Scientist: The target is an SMI1/KNR4 family (SUKH-1) protein from Selenomonas ruminantium, possibly a single domain of it: MNYMELLDVNNGISDDVITAVEKEMKIKFPKEYRDFMLKYNGCEGEIGQLSYISMWKIEELEELNKSYSVEEFTPNFVYFGSDGGDMAYAFDFSAGEVSYIEFPFMSIDESDKEVLGATLDEFFMTLYKRR

The starting binder is a nanobody: QVQLVESGGGLVQPRGSLRLSCAASGFTGDLLIASWYRQAPGKEREMVSTIFPALGKTNYSDSVKGRFTISRDNAKNTVYLHMNSLKPEDTAVYYCNAKFPGGFPWGQGTQVTVSS

The predicted pose of the binder on its target:
Amino acid sequence: MNYMELLDVNNGISDDVITAVEKEMKIKFPKEYRDFMLKYNGCEGEIGQLSYISMWKIEELEELNKSYSVEEFTPNFVYFGSDGGDMAYAFDFSAGEVSYIEFPFMSIDESDKEVLGATLDEFFMTLYKRR
Amino acid sequence: QVQLVESGGGLVQPRGSLRLSCAASGFTGDLLIASWYRQAPGKEREMVSTIFPALGKTNYSDSVKGRFTISRDNAKNTVYLHMNSLKPEDTAVYYCNAKFPGGFPWGQGTQVTVSS
């Protein structure tokens, strides 16, 4: 089943906008995330039987990360969405390769993360397969 | 330094209502996230409700959903927990934990006791 058929998606965003956000936030987005955002600038909906995803529009990331003081409390993470509840979805830049994680909004202990995938497809499939 | 002080706890009869307050002082900037937790004797602390101002959302544990409402008064820098239809199993010390720029303090707690 194509998990994208179940999600509400936005229209894609231009490469120039993605690059501008990268410069402002001083990060480099993973290639699969960048490619996804060119096609769909975020998405929302139920995925699998137990999971919900709200992937934020790319132009919202800087303000939302500032609003949650992500750099201050968990400097290796950048939030890109939520489960509609208590958990953020984030990039983890702490290792050489960027991973996709789930992390409690109310935590400041980076070890509370759960790794969901090394690629965006793995991230979506992990959420899709949760029981 | 940011400090949180809970108030509004007390003894209440079943099906009664209470409003807890979590007042912040010594802060620099706006509330980022706040939660109410509770801890009953012999149990682990559990999340009750969370408010996410930037997302415009609130969340509740299943045990309180439909009965409790979290809110805030940004002008007073205060977070509330409105508790209705109280049950004996709601008896606990209630704690506020809130994230502000520069700090993520806990309050000292306020006791809620629902008589049997």
């Amino acid at each position: 089943m194509n998990y994208m058929e179940l999600l509400d998606v936005n229209n894609g965003i231009s490469d120039d906008v993605i690059t501008a956000v990268e410069k402002e936030m001083k990060i480099k987005f993973p290639k699969e995330y960048r490619d996804f955002m060119l096609k769909y600038n975020g998405c929302e909906g139920e995925i699998g039987q137990l999971s919900y995803i709200s992937m934020w529009k790319i132009e919202e990331l800087e303000e939302l990360n500032k609003s949650y003081s992500v750099e201050e409390f968990t400097p290796n993470f950048v939030y890109f969405g939520s489960d509609g509840g208590d958990m953020a979805y984030a990039f983890d830049f702490s290792a050489g390769e960027v991973s996709y994680i789930e992390f409690p909004f109310m935590s400041i202990d980076e070890s509370d993360k759960e790794v969901l995938g090394a690629t965006l497809d793995e991230f979506f499939m992990t959420l899709y397969k949760r029981r | 330094q940011v400090q949180l002080v809970e108030s509004g706890g007390g003894l209440v009869q079943p099906r009664g209502s209470l409003r807890l307050s979590c007042a912040a002082s010594g802060f620099t900037g706006d509330l980022l996230i706040a939660s109410w937790y509770r801890q009953a004797p012999g149990k682990e602390r559990e999340m009750v409700s969370t408010i996410f101002p930037a997302l415009g959302k609130t969340n509740y544990s299943d045990s309180v959903k439909g009965r409790f409402t979290i809110s805030r008064d940004n002008a007073k820098n205060t977070v509330y927990l409105h508790m209705n239809s109280l049950k004996p199993e709601d008896t606990a010390v209630y704690y506020c934990n809130a994230k502000f720029p520069g700090g993520f303090p806990w309050g000292q707690g306020t006791q809620v006791t629902v008589s049997s």

Where do they meet?

Colleague: Binder I33, S35, T50, N97 and F104 gather around M106 in a target loop. CDR2 reaches target W56, Y68, G85 and D86, while CDR3 meets the target's helical E72 and F73. Numbering is sequential along each chain, not an antibody scheme. All structures and outcomes here are computed, not measured.

Scientist: What does L55M+K99S do?

Colleague: Binder L55 rests against target W56 and Y68, while binder K99 lies along target F73 and hydrogen-bonds to the F105 backbone. The mutant ranks far worse and has no reliable placement. Serine is probably too short to stand in for lysine, though methionine may also contribute.

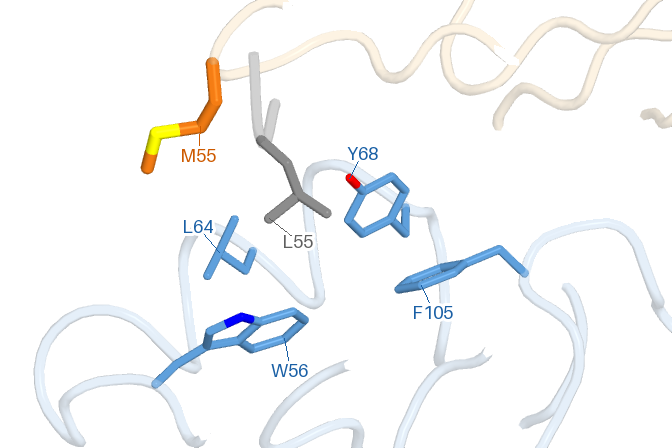
L55M overlaid on the earlier pose near target W56, L64, Y68 and F105, with the old side chain gray, the new one orange and target residues blue. The close-ups each come from a single predicted structure, whose polar contacts are dashed; the text goes by what most predictions agree on, which may be fewer bonds.

Scientist: And F52V+K57L, both in CDR2?

Colleague: Binder F52 contacts target G85 and F105, and binder K57 grazes target G84. This ranks far worse than the incumbent, still the starting design. The predicted complex is uncertain, but valine may leave empty the space a ring fills.

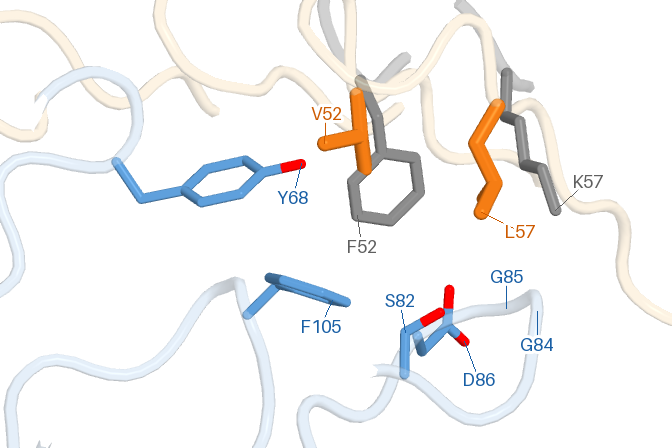
F52V+K57L beside target Y68, G84, G85, D86 and F105.

Scientist: What about G103I+F104W in CDR3?

Colleague: Binder G103 skims target E72 and F73, and binder F104 covers target M106, S107 and I108. The ranking is far worse, with no dependable contacts to read. Both replacements add bulk, so crowding is plausible.

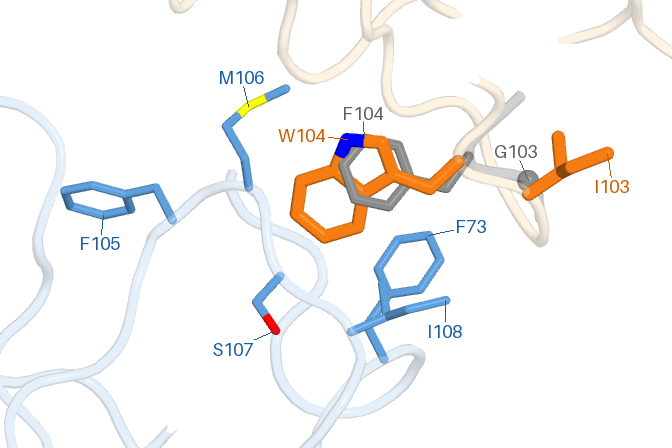
G103I+F104W with target F73 and F105 through I108.

Scientist: How does N59S+G102N fare?

Colleague: Binder N59 touches target G85 and hydrogen-bonds to D86, and the backbone of binder G102 bonds to target E72. It ranks far worse, leaving the docking unresolved. Serine may fall short of the aspartate, or CDR3 may need glycine's flexibility.

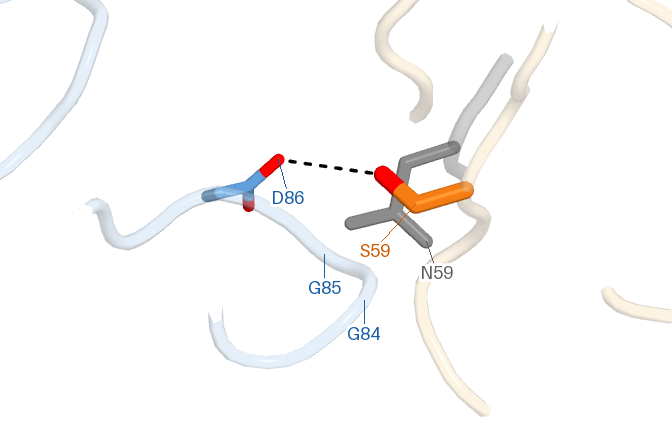
N59S near target G84, G85 and D86.

Scientist: Suppose the replacements are F52P+L55I.

Colleague: These alter the ring against target G85 and F105 and the leucine against target W56 and Y68. Again the mutant ranks far worse. No trustworthy arrangement emerges; proline removes the aromatic surface and might distort CDR2.

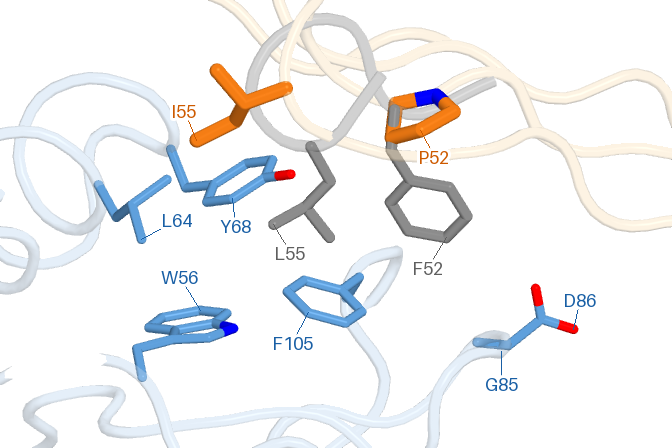
F52P+L55I overlaid on the earlier pose, with target W56, Y68, G85 and F105.

Scientist: What happens with N97G+F104L?

Colleague: Both original residues contact target M106, with the phenylalanine also reaching target S107 and I108. This mutant ranks better and becomes the incumbent. Leucine keeps those partners, while glycine hardly reaches the methionine. Binder W106 now meets target M106, and binder K99 bonds to the target S107 backbone, although binder A54 and L55 lose their packing with target Y68 and W56, respectively. Smaller side chains may let the target loop settle more snugly, but neither replacement is isolated.

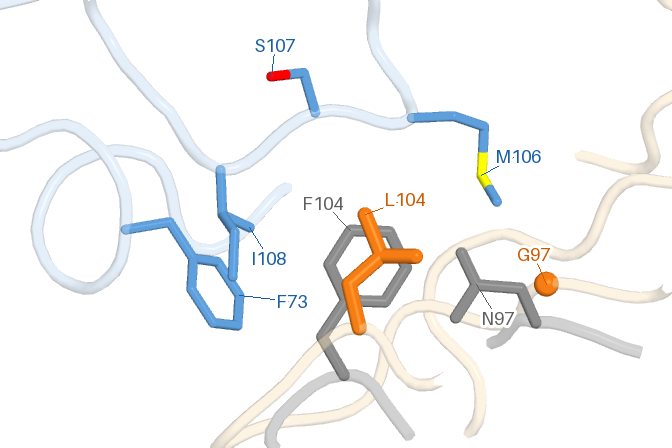
N97G+F104L with target F73, M106, S107 and I108.

Scientist: From there, what does L32N+G97V do?

Colleague: In the incumbent, binder L32 in CDR1 only brushes target S67, Y68, S69 and F73, as binder G97 does target M106. The pair ranks better and is carried forward. Asparagine contacts target S67 and bonds to its backbone, while valine sits against target M106, which binder S35 and W106 relinquish. Binder L55 regains target W56, and binder K99 bonds to the target Y68 backbone. The polar contacts or a compact hydrophobic neighbor for methionine could explain the gain.

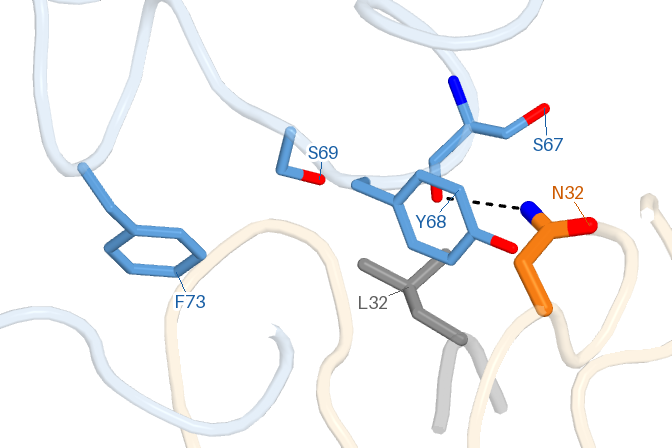
L32N beside target S67, Y68, S69 and F73.

Scientist: And L55I+G103Y?

Colleague: Binder L55 now nestles among target W56, L64 and Y68, and binder G103 is just within reach of target F73. The result ranks far worse. Isoleucine loses the tryptophan, and tyrosine merely grazes target I108. Despite gains elsewhere, binder I33 loses target F105, and binder T50 loses a hydrogen bond to target D86. The changed shapes may shift the whole interface.

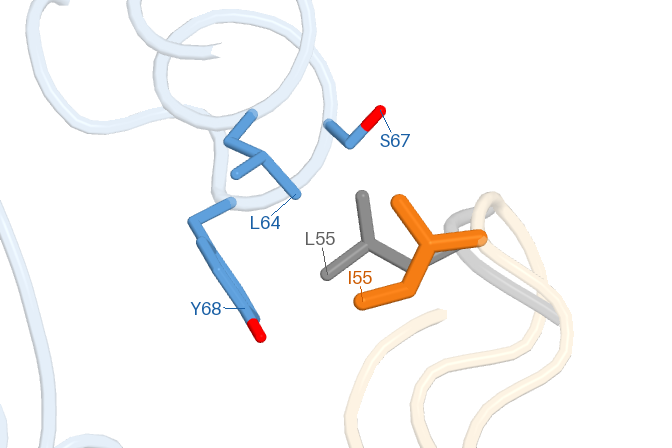
L55I near target L64, S67 and Y68, with the old binder overlaid on the new pose.

Scientist: What comes of A34V+S35N?

Colleague: Both CDR1 residues have only marginal contact with target M106. The mutant ranks worse. Asparagine presses against that methionine, but valine finds no consistent partner. Binder N32 trades target S67 for S69, binder P53 gains contacts, and binder F52 loses target G85. Extra bulk may nudge the loops out of register.

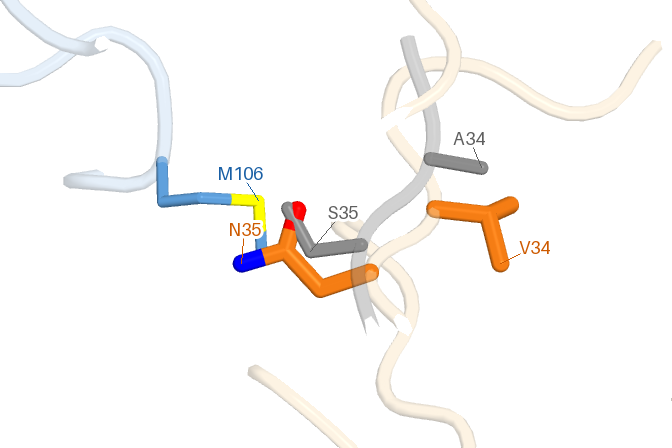
A34V+S35N next to target M106.

Scientist: How about A34P+F52I?

Colleague: The alanine lightly touches target M106, and the phenylalanine now spans target Y68, G85 and F105. This one ranks far worse, without a credible docked structure. Proline could disrupt the binder's backbone, and isoleucine cannot supply a flat ring.

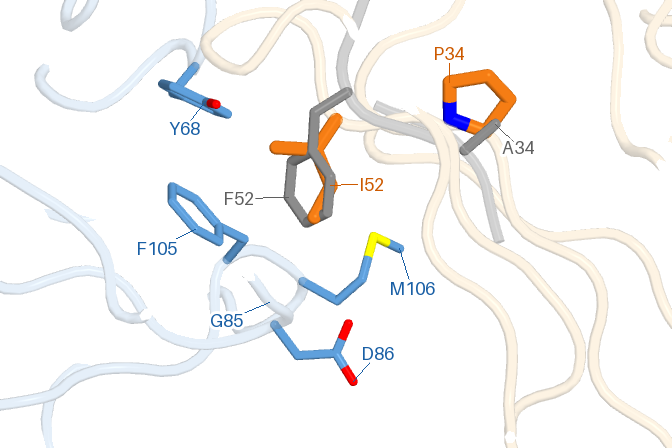
A34P+F52I with target Y68, G85, F105 and M106.

Scientist: What is the effect of I33L+T50V?

Colleague: Binder I33 fits against target Y68, F105 and M106, and binder T50 hydrogen-bonds to target D86. Together the replacements rank far worse. Leucine retains the same partners, whereas valine loses the bond and scarcely meets the aspartate. Depriving a carboxylate of its hydroxyl partner is a likely cost, though leucine's shape may matter too.

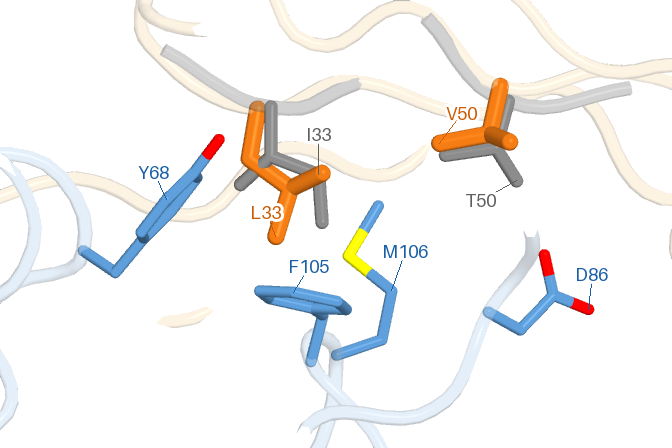
I33L+T50V among target Y68, D86, F105 and M106.

Scientist: And I33M+L55I?

Colleague: Both original residues lean on target Y68, the isoleucine also on target F105 and M106, the leucine on target W56 and L64. The mutant ranks far worse. Methionine loses the tyrosine, and the new isoleucine only skims target L64 and Y68. Binder K99 also loses its bond to the target Y68 backbone. Looser packing around that helix may be responsible.

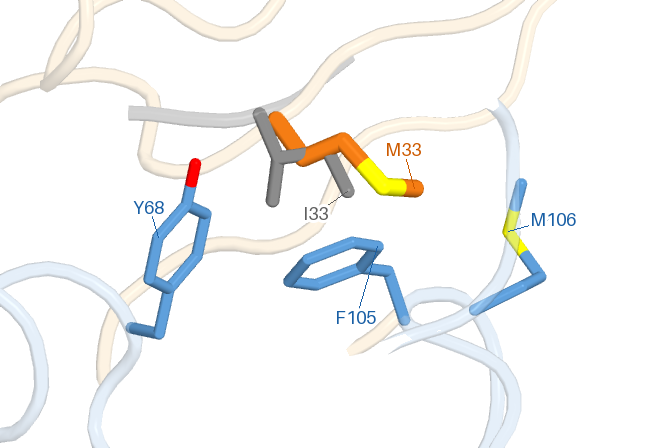
I33M with target Y68, F105 and M106.

Scientist: Where does L55D+G103E land?

Colleague: It replaces the leucine against target W56, L64 and Y68 and the glycine at the edge of target F73. It ranks worse than the incumbent. Aspartate makes no lasting contact, glutamate just brushes target I108, and the bond from binder T50 to target D86 disappears. A charge seems poorly suited to the leucine's hydrophobic patch.

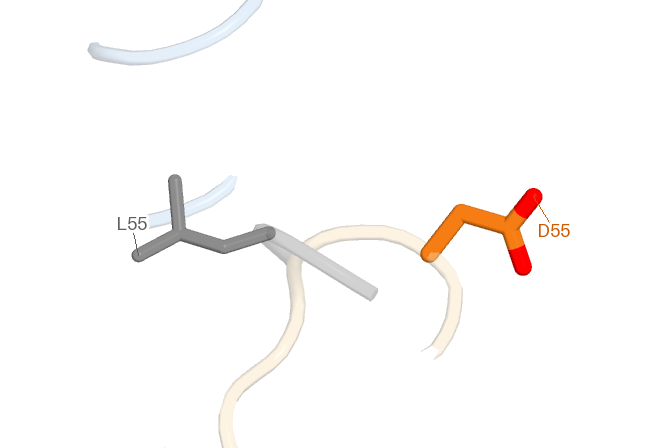
L55D with the old binder overlaid on the new pose and no target residue close enough to draw.

Scientist: What about N32I+F52H?

Colleague: Binder N32 touches target S67 and bonds to its backbone, while binder F52 meets target Y68, G85 and F105. This ranks better, giving a new incumbent. Isoleucine lies against target Y68. Histidine stays against target F105 and hydrogen-bonds to target Y68 and the G85 backbone. Binder A54 gains contact with target Y68 as binder I33 loses it, and binder N59 and K99 give up bonds to target D86 and Y68, respectively. A ring that can hydrogen-bond plausibly suits this partly polar spot, though isoleucine may share the credit.

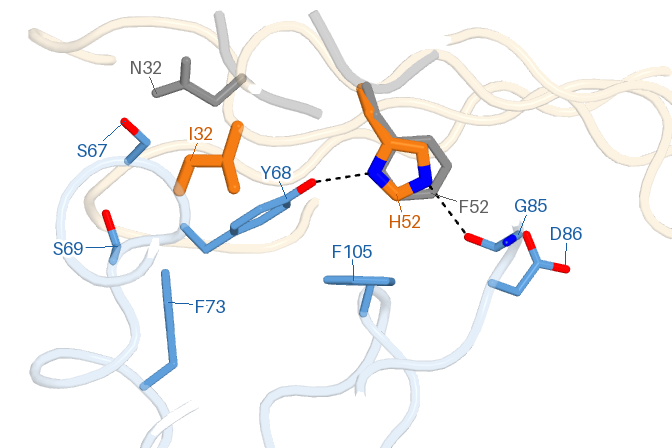
N32I+F52H with target S67, Y68, G85 and F105.

Scientist: And A34V+L104I on that background?

Colleague: Binder A34 grazes target M106, and binder L104 lies across target M106, S107 and I108. The mutant ranks worse. Both new residues keep the same contacts, so these do not explain the drop.

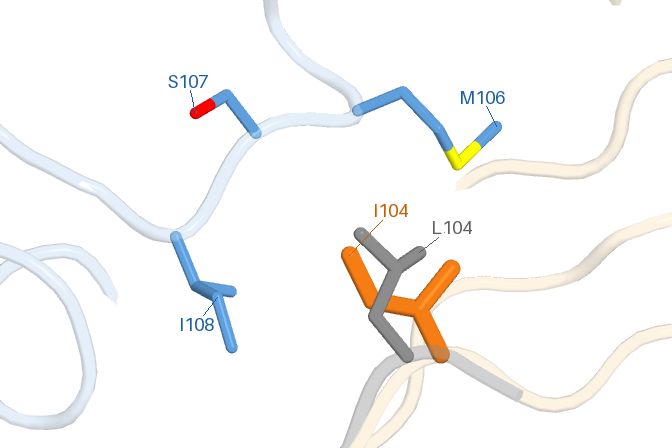
L104I beside target M106, S107 and I108.

Scientist: Which design is best overall?

Colleague: The incumbent carrying L32I+F52H+N97V+F104L ranks far better than the start and has a confidently predicted interface. Its sequence is: QVQLVESGGGLVQPRGSLRLSCAASGFTGDLIIASWYRQAPGKEREMVSTIHPALGKTNYSDSVKGRFTISRDNAKNTVYLHMNSLKPEDTAVYYCVAKFPGGLPWGQGTQVTVSS

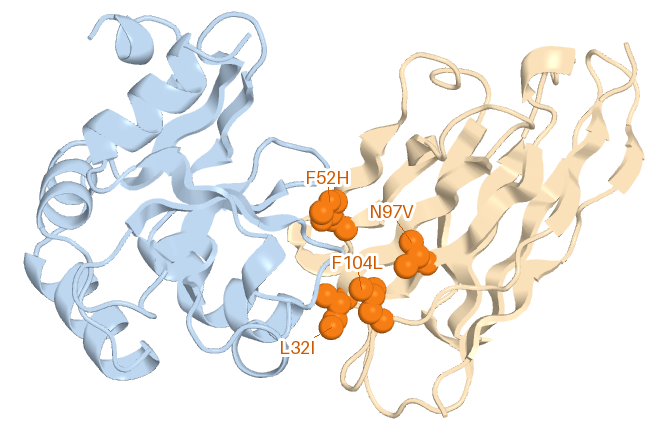
The whole final complex, with the target pale blue, the binder pale orange and side chains that differ from the start as orange spheres.

Scientist: So what does this target want from a binder?

Colleague: The predictions favor moderately sized hydrophobic side chains around the target loop from F105 to I108, supplied by binder I33, V97 and L104. They favor leucine at binder 55 against target W56, L64 and Y68, with binder I32 and A54 also covering the tyrosine, though asparagine is accommodated at 32. At binder 52 they favor an aromatic ring, with hydrogen-bonding histidine in the best design.

Polar contacts complete the modelled interface. The hydroxyl of binder T50 bonds to target D86, binder K57 forms a salt bridge with target E44, and the backbone of binder G102 bonds to target E72. The long binder K99 crosses target F73 and bonds to the backbone of target F105 and S107.

Mutants rank worse when they add bulk at binder 34, 35, 102 or 103, lose the aromatic ring at 52, shorten 59 or 99, or put tryptophan at 104. Even swaps between leucine and isoleucine at 33, 55 and 104 appear only in worse-ranked mutants. Because the replacements come in pairs, each preference is an inference, but the predictions favor matching side-chain shape and polar partners over simply adding hydrophobic surface.